A nanobody against a Parcubacteria UPF0102 protein

A leucine on a loop of UPF0102 protein DEP86_02455, from the Parcubacteria group, lay in the middle of the site explored here. Beside it were a helix, strands carrying valines and charged residues, and a short polar loop. The binder was a 115-residue nanobody. All structures and binding verdicts below came from computation, not from experiments.

The target, possibly one domain of the full protein: MGDMSVRAVLGLAGEQAAARYLKRHGFRIVDQRWSCRFGEVDLVVEKDNQVVFVEVKTRTSNSFGGGVAAVGFRKSARLRATAYSYLQAKGLIGCPFRIDVVVVEPAGFGRFRISHLPSVVGEED

The starting nanobody: EVQLVESGGGLVQTGDSLRLSCAASGSGVSRNVMAWFRQAPGKQRELVARVASGGLTEYADFAKVRFTISRDTAKQTVYLQMSSLRPEDTAVYYCAVLRLSGNYWGQGTQVTVSS

In silico complex, binder last:
């Protein structure tokens, strides 16, 4: 796999930017790109002994047609199932968690604008 | 920092019962899963049972019938009630607080079951 599409490269760069942002804000990165039969999660992080599953959305200015809230919430059941599966694999069934969205927008000159939306999906909704 | 203090171990006979206790203290422990593990001589440490802060429990197969884990959330103390003890239950029993960042362990309490 010598070539990657521009979108795949941008997606990876966006996830890396989100991870750096979260580290600067006191989160510890525990896992990245974890998957199971129910889906995948982009980042698993921890802060103040709270487990947070993070969905990273990389957007361009041309994708402003949909609201951030509308784009993120259709996956809530799959994200919860993936979170439960992750915790089961780690022997932590019943551990409290939350699911956040981080929106990453290219801002020119190789920079990204980061919007962190905490608690988009609860563990038992 | 998490601190764990186990108690209740000792020497007992086959068929006896024994109750282990573990008091936990530390920031955020009220949200953590707590567990008992054991390690017999020459063997790897193995899960006995765990209990989430909300009360959900899980047991190893060997423990399902004879052992009961419980938790007092006000005191952050976890208990392991062991009944019908057998010589193969002889081990050091460890209390644990489970976190993604790594587990915290007590010093262990010896349980010895004589025939």

Numbering runs sequentially along each chain, without an antibody scheme. That leucine, the target's L92, was touched by the binder's CDR1 and CDR3 loops, while CDR2 lay along the target residues around it. A script chose the swaps, each in the binder, and each design was compared with the template, the best design so far.

The first design swapped L to E at position 56 in CDR2, where the leucine had rested against the target's I93. Predicted binding was weaker. No reliable pose emerged, perhaps because a charged carboxylate is a poor partner for an oily isoleucine.

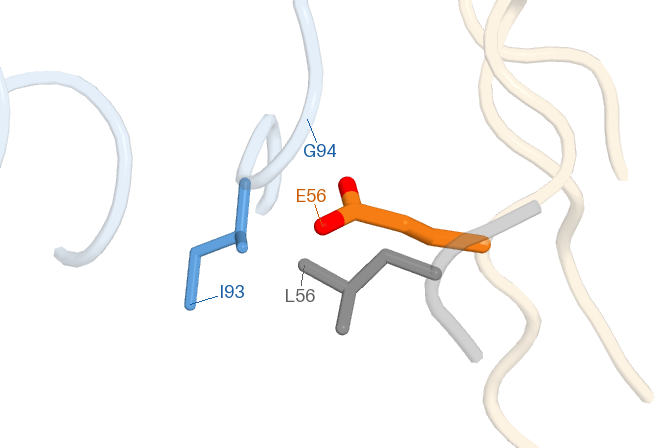
L to E at position 56 is shown near the target's I93 and G94, with the old side chain gray, the new one orange and target residues blue. The close-ups each come from a single predicted structure, whose polar contacts are dashed; some don't hold up in repeat predictions, and the text doesn't count them.

Next came S to P at position 53, a CDR2 serine that only grazed the target's P96. This was a predicted gain, and it became the template. The new proline nestled against P96, probably offering more nonpolar surface, and its ring may also have stiffened the loop.

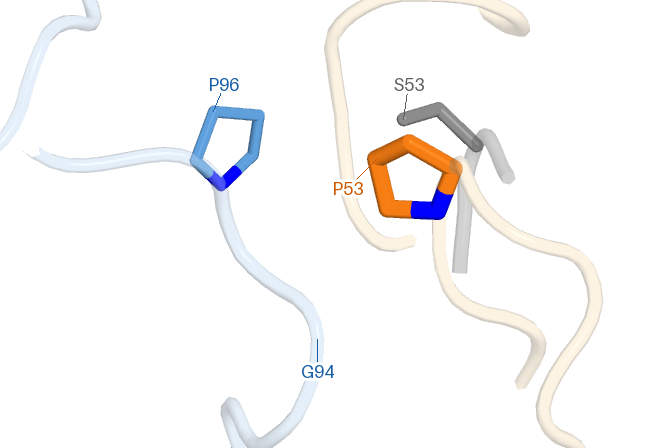
S to P at position 53 is shown with the target's G94 and P96.

The third design paired V to I at position 33 in CDR1 with R to Y at position 50 in CDR2. The valine had sat against the target's L92 and C95, while the arginine lay on the target's G91 and hydrogen-bonded to its backbone. The result was a large predicted loss, with no dependable pose. Crowding or a lost hydrogen bond could have been responsible, but the swaps could not be separated.

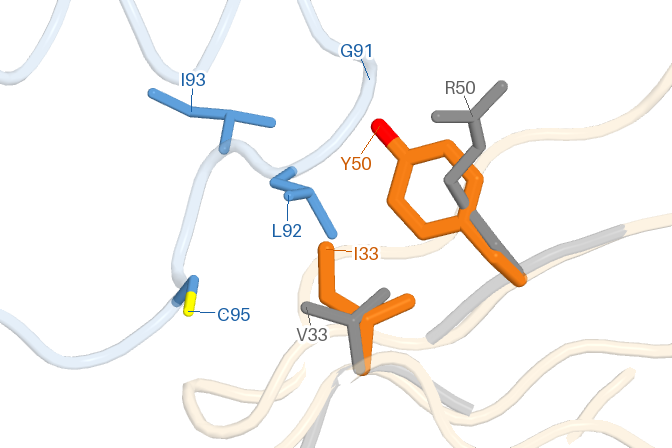
V to I at position 33 and R to Y at position 50 are laid onto the template's pose near the target's G91, L92 and C95.

V to A at position 33 then shortened the same valine, the partner of the target's L92 and C95. This design was a much poorer predicted binder and had no convincing pose. Alanine was probably too small to cover that hydrophobic patch.

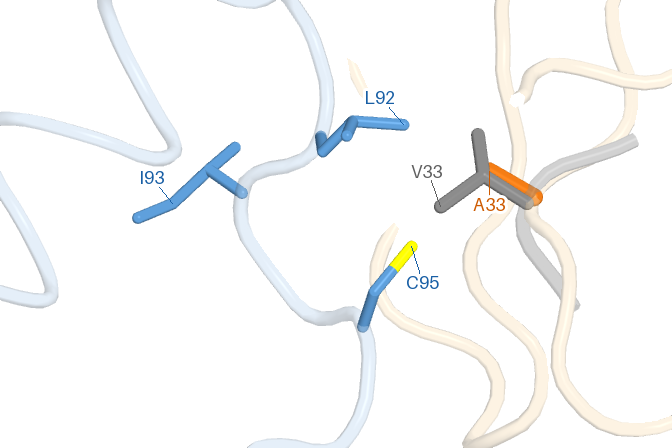
V to A at position 33 is shown beside the target's L92, I93 and C95.

R to Y at position 50 returned with A to G at position 52, changing the CDR2 residues that met the target's G91 backbone and G94, respectively. The pair underperformed badly in silico, leaving the pose uncertain. Tyrosine may have missed the backbone bond, and glycine may have left a gap or loosened the loop.

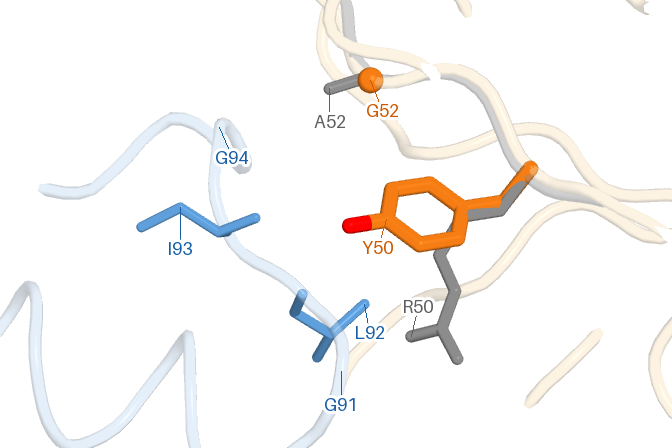
R to Y at position 50 and A to G at position 52 are overlaid on the template's pose along the target's G91 to G94.

The sixth design combined N to I at position 32 in CDR1 with L to I at position 100 in CDR3. The asparagine had brushed the target's N49, and the leucine had pressed against the target's V30, V51, Y86, K90 and L92. Predicted binding was much stronger, and this became the template.

The binder's I32 now leaned on the target's N49, and I100 kept the hydrophobic partners while trading the target's K90 for E46. The binder's R31 also gained packing and a hydrogen bond with the target's Q50, whereas its R99 lost a hydrogen bond to N49 and sat near the target's similarly charged R28. A closer overall fit seemed likely, though neither swap could be credited alone.

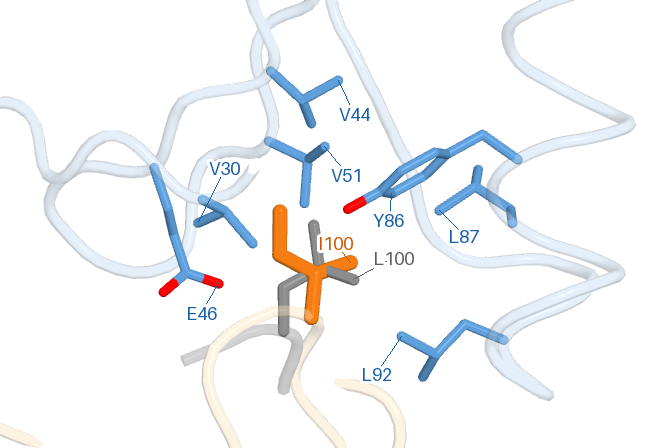
L to I at position 100 is shown among the target's V30, E46, V51, Y86 and L92.

I to R at position 100 followed, replacing the isoleucine that touched the target's V30, E46, V51, Y86 and L92. It was predicted to impair binding severely, and no trustworthy pose was found. Despite the nearby glutamate, this patch was probably too hydrophobic for a long, charged side chain.

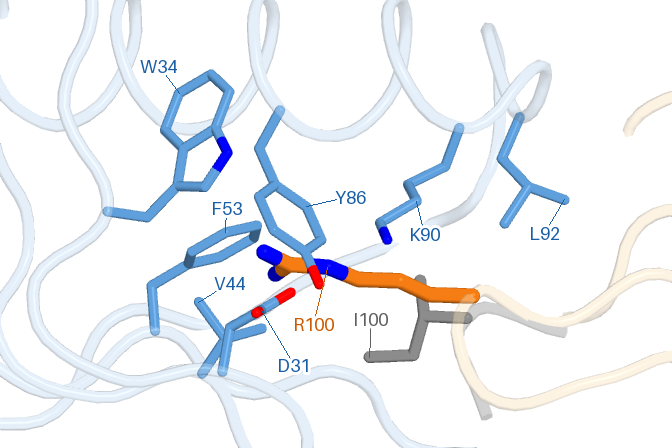
I to R at position 100 is placed on the template's pose near the target's Y86, K90 and L92.

Another design joined R to S at position 31 in CDR1 with R to Y at position 50. The first arginine had hydrogen-bonded to the target's Q50 and D48 backbone, the second to its G91 backbone. A steep predicted loss followed, without a settled pose. Giving up polar anchors on both loops was a plausible cause.

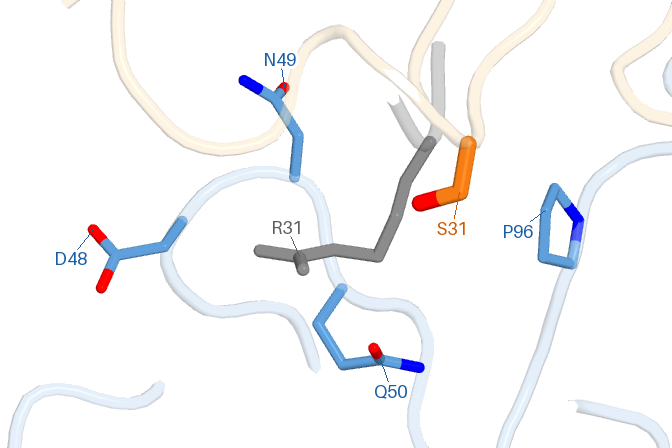
R to S at position 31 is laid onto the template's pose by the target's D48, N49 and Q50.

P to N at position 53 exchanged the proline resting on the target's P96. Predicted binding was far weaker. The asparagine made no lasting contact, and the binder's R31 lost its hydrogen bond to the target's Q50. Like serine, it probably lacked proline's nonpolar surface and rigidity.

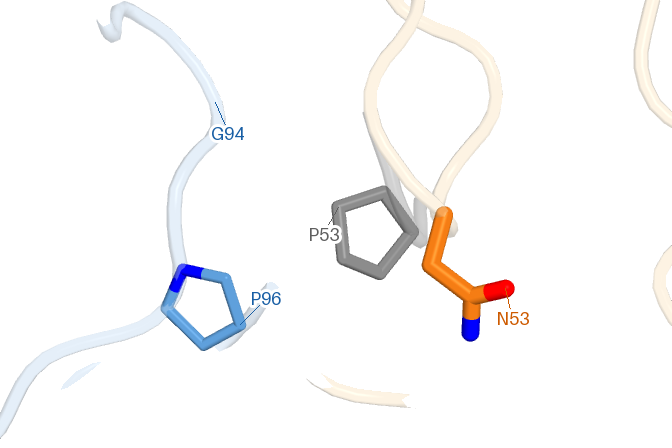
P to N at position 53 is shown with the target's G94 and P96.

The tenth design made two CDR1 swaps, G to F at position 28 and R to D at position 31. The glycine had skimmed the target's D48 and N49, and the arginine had bonded to D48 and Q50. It was a far poorer predicted binder.

The phenylalanine just reached the target's N49, the aspartate only grazed P96, and the binder's S27 lost its backbone hydrogen bond to N49. New contacts did not compensate: the binder's V29 met the target's D48, and its R99 formed a salt bridge with E46 and a hydrogen bond with N49. A short acid probably could not do the arginine's job, though the bulky ring may have contributed.

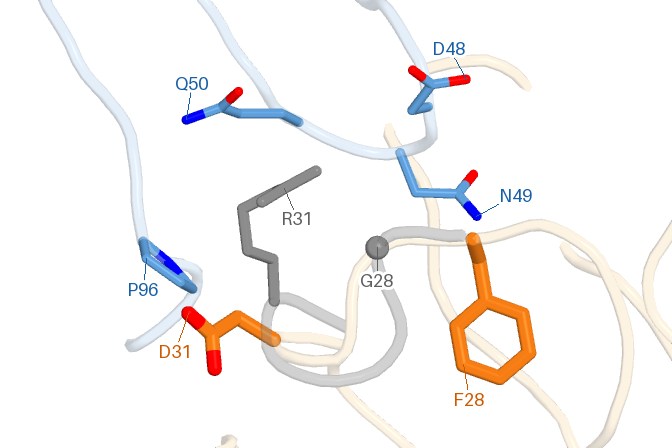
G to F at position 28 and R to D at position 31 are shown with the target's D48, N49, Q50 and P96.

A to N at position 52 enlarged the alanine lying against the target's G94. This brought a large predicted loss and no credible pose. A glycine lets its partner approach the backbone closely, so there may have been little room for an amide.

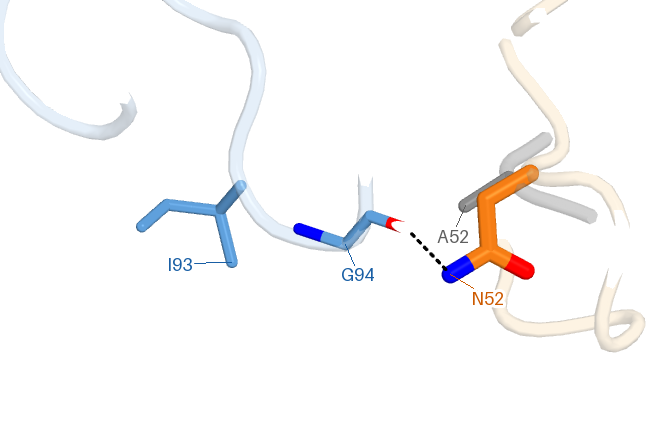
A to N at position 52 is shown beside the target's I93 and G94.

L to I at position 56 revisited the leucine on the target's I93. Predicted binding was about the same, and the template stayed. The isoleucine made only glancing contact with the target's G94, and the binder's R99 was no longer close to the target's R28. Given the glutamate result, nonpolar character may have mattered more here than exact packing.

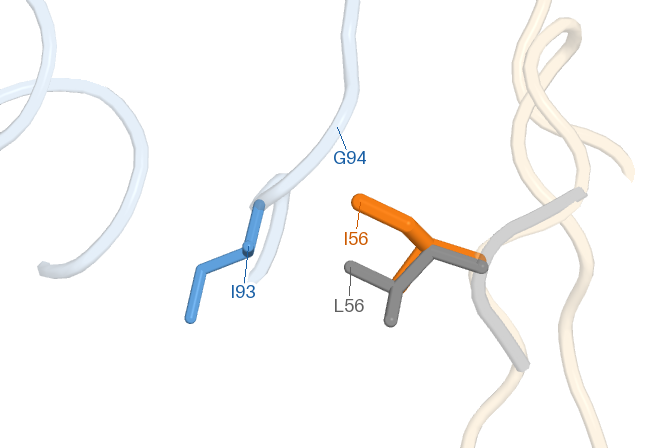
L to I at position 56 is shown near the target's I93 and G94.

R to K at position 31 kept the charge of the residue bonded to the target's D48 backbone and Q50. It underperformed in silico. The lysine made neither hydrogen bond and only brushed the target's N49, Q50 and P96, suggesting that arginine's broad guanidinium group supplied something charge alone could not.

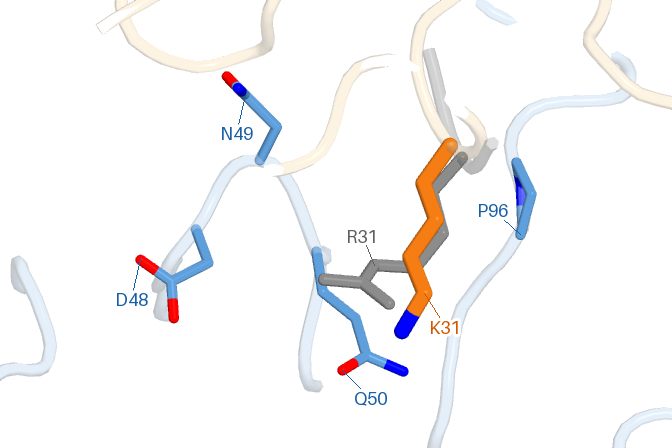
R to K at position 31 is shown with the target's D48, N49, Q50 and P96.

Then came R to K at position 50 with L to F at position 98 in CDR3. The arginine had bonded to the target's G91 backbone, and the leucine had touched its L92. The combination was predicted to impair binding greatly and gave no reliable pose. Lysine's shorter reach, the ring's bulk or both may have been responsible.

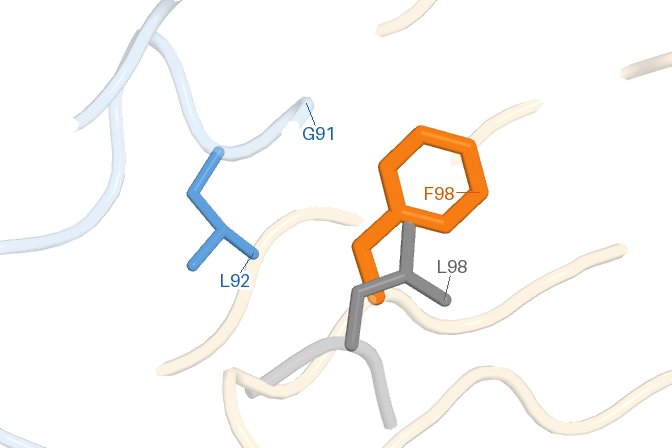
L to F at position 98 is shown by the target's G91 and L92.

R to Q at position 99 removed the CDR3 charge sitting near the target's positive R28. The design underperformed by a wide margin in silico. Glutamine hydrogen-bonded to the target's N49 and removed an apparent repulsion, so the contacts did not explain the result.

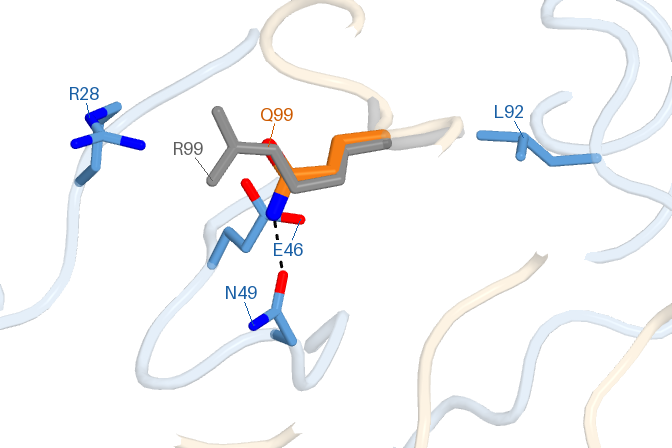
R to Q at position 99 is shown with the target's R28, E46, N49 and L92.

R to V at position 31 and R to N at position 50 replaced the arginines bonded to the target's D48 and Q50 and to its G91, respectively. Predicted binding fell sharply, and the pose was unresolved. Valine's side chain cannot hydrogen-bond, and asparagine was probably too short, but their shares were unknown.

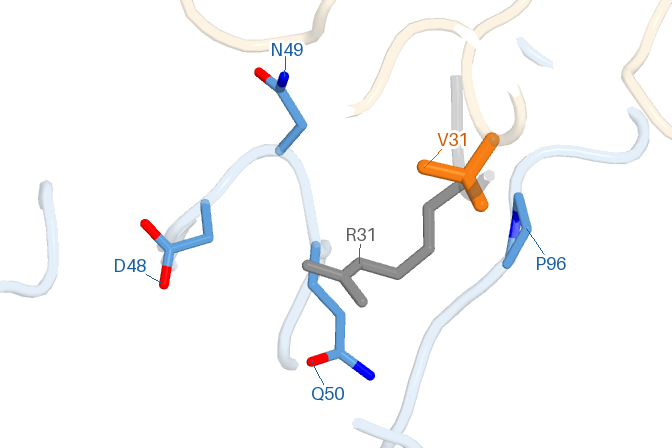
R to V at position 31 is shown near the target's D48, N49 and Q50.

S to N at position 27 in CDR1 came with L to I at position 98. The serine had made a backbone hydrogen bond with the target's N49, and the leucine had rested on its L92. This was a predicted loss. Both interactions survived, leaving no evident reason for it.

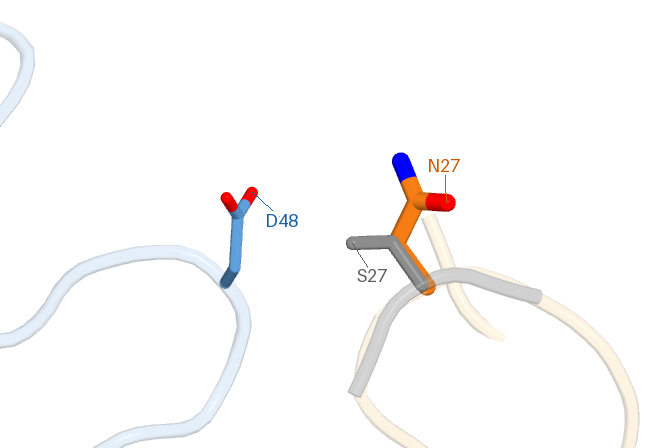
S to N at position 27 is shown near the target's D48.

The best design overall was the sixth, carrying N to I at position 32, S to P at position 53 and L to I at position 100. It was a far better predicted binder than the start, although its modelled interface was only moderately confident.

Its sequence: EVQLVESGGGLVQTGDSLRLSCAASGSGVSRIVMAWFRQAPGKQRELVARVAPGGLTEYADFAKVRFTISRDTAKQTVYLQMSSLRPEDTAVYYCAVLRISGNYWGQGTQVTVSS

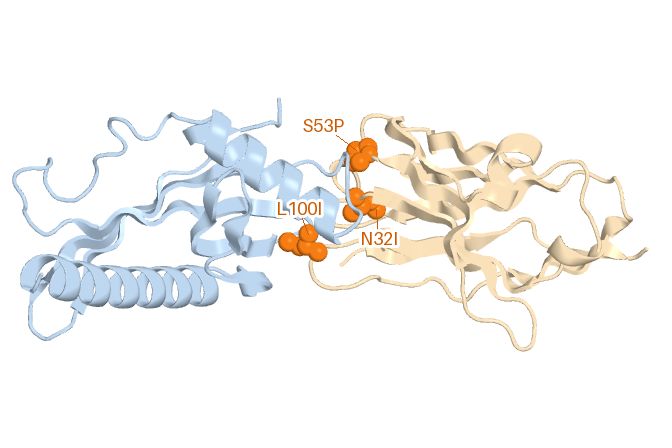
The final complex is shown with the target pale blue, the binder pale orange and the changed side chains as orange spheres.

For this target, the predictions favored closely fitted nonpolar side chains around the loop from G91 to P96. On the binder, that meant valine at 33 and leucine at 98 against the target's L92, alanine at 52 against G94, proline at 53 against P96, and leucine or isoleucine at 56. Isoleucine at 100, on the target's V30, V51, Y86 and L92, was favored together with isoleucine at 32, on its N49.

Around that core, the predictions favored arginine at binder position 31 for the target's D48 and Q50, and at 99 for unclear reasons. Arginine at 50, bonded to the target's G91, also looked worth keeping, though it was never swapped alone. The binder's S27 and S101 added hydrogen bonds to the target's N49 and to its R28 and E46, respectively. The predictions argued against glutamate at 56, arginine at 100, alanine at 33, asparagine at 52 or 53, and treating lysine at 31 as a stand-in for arginine.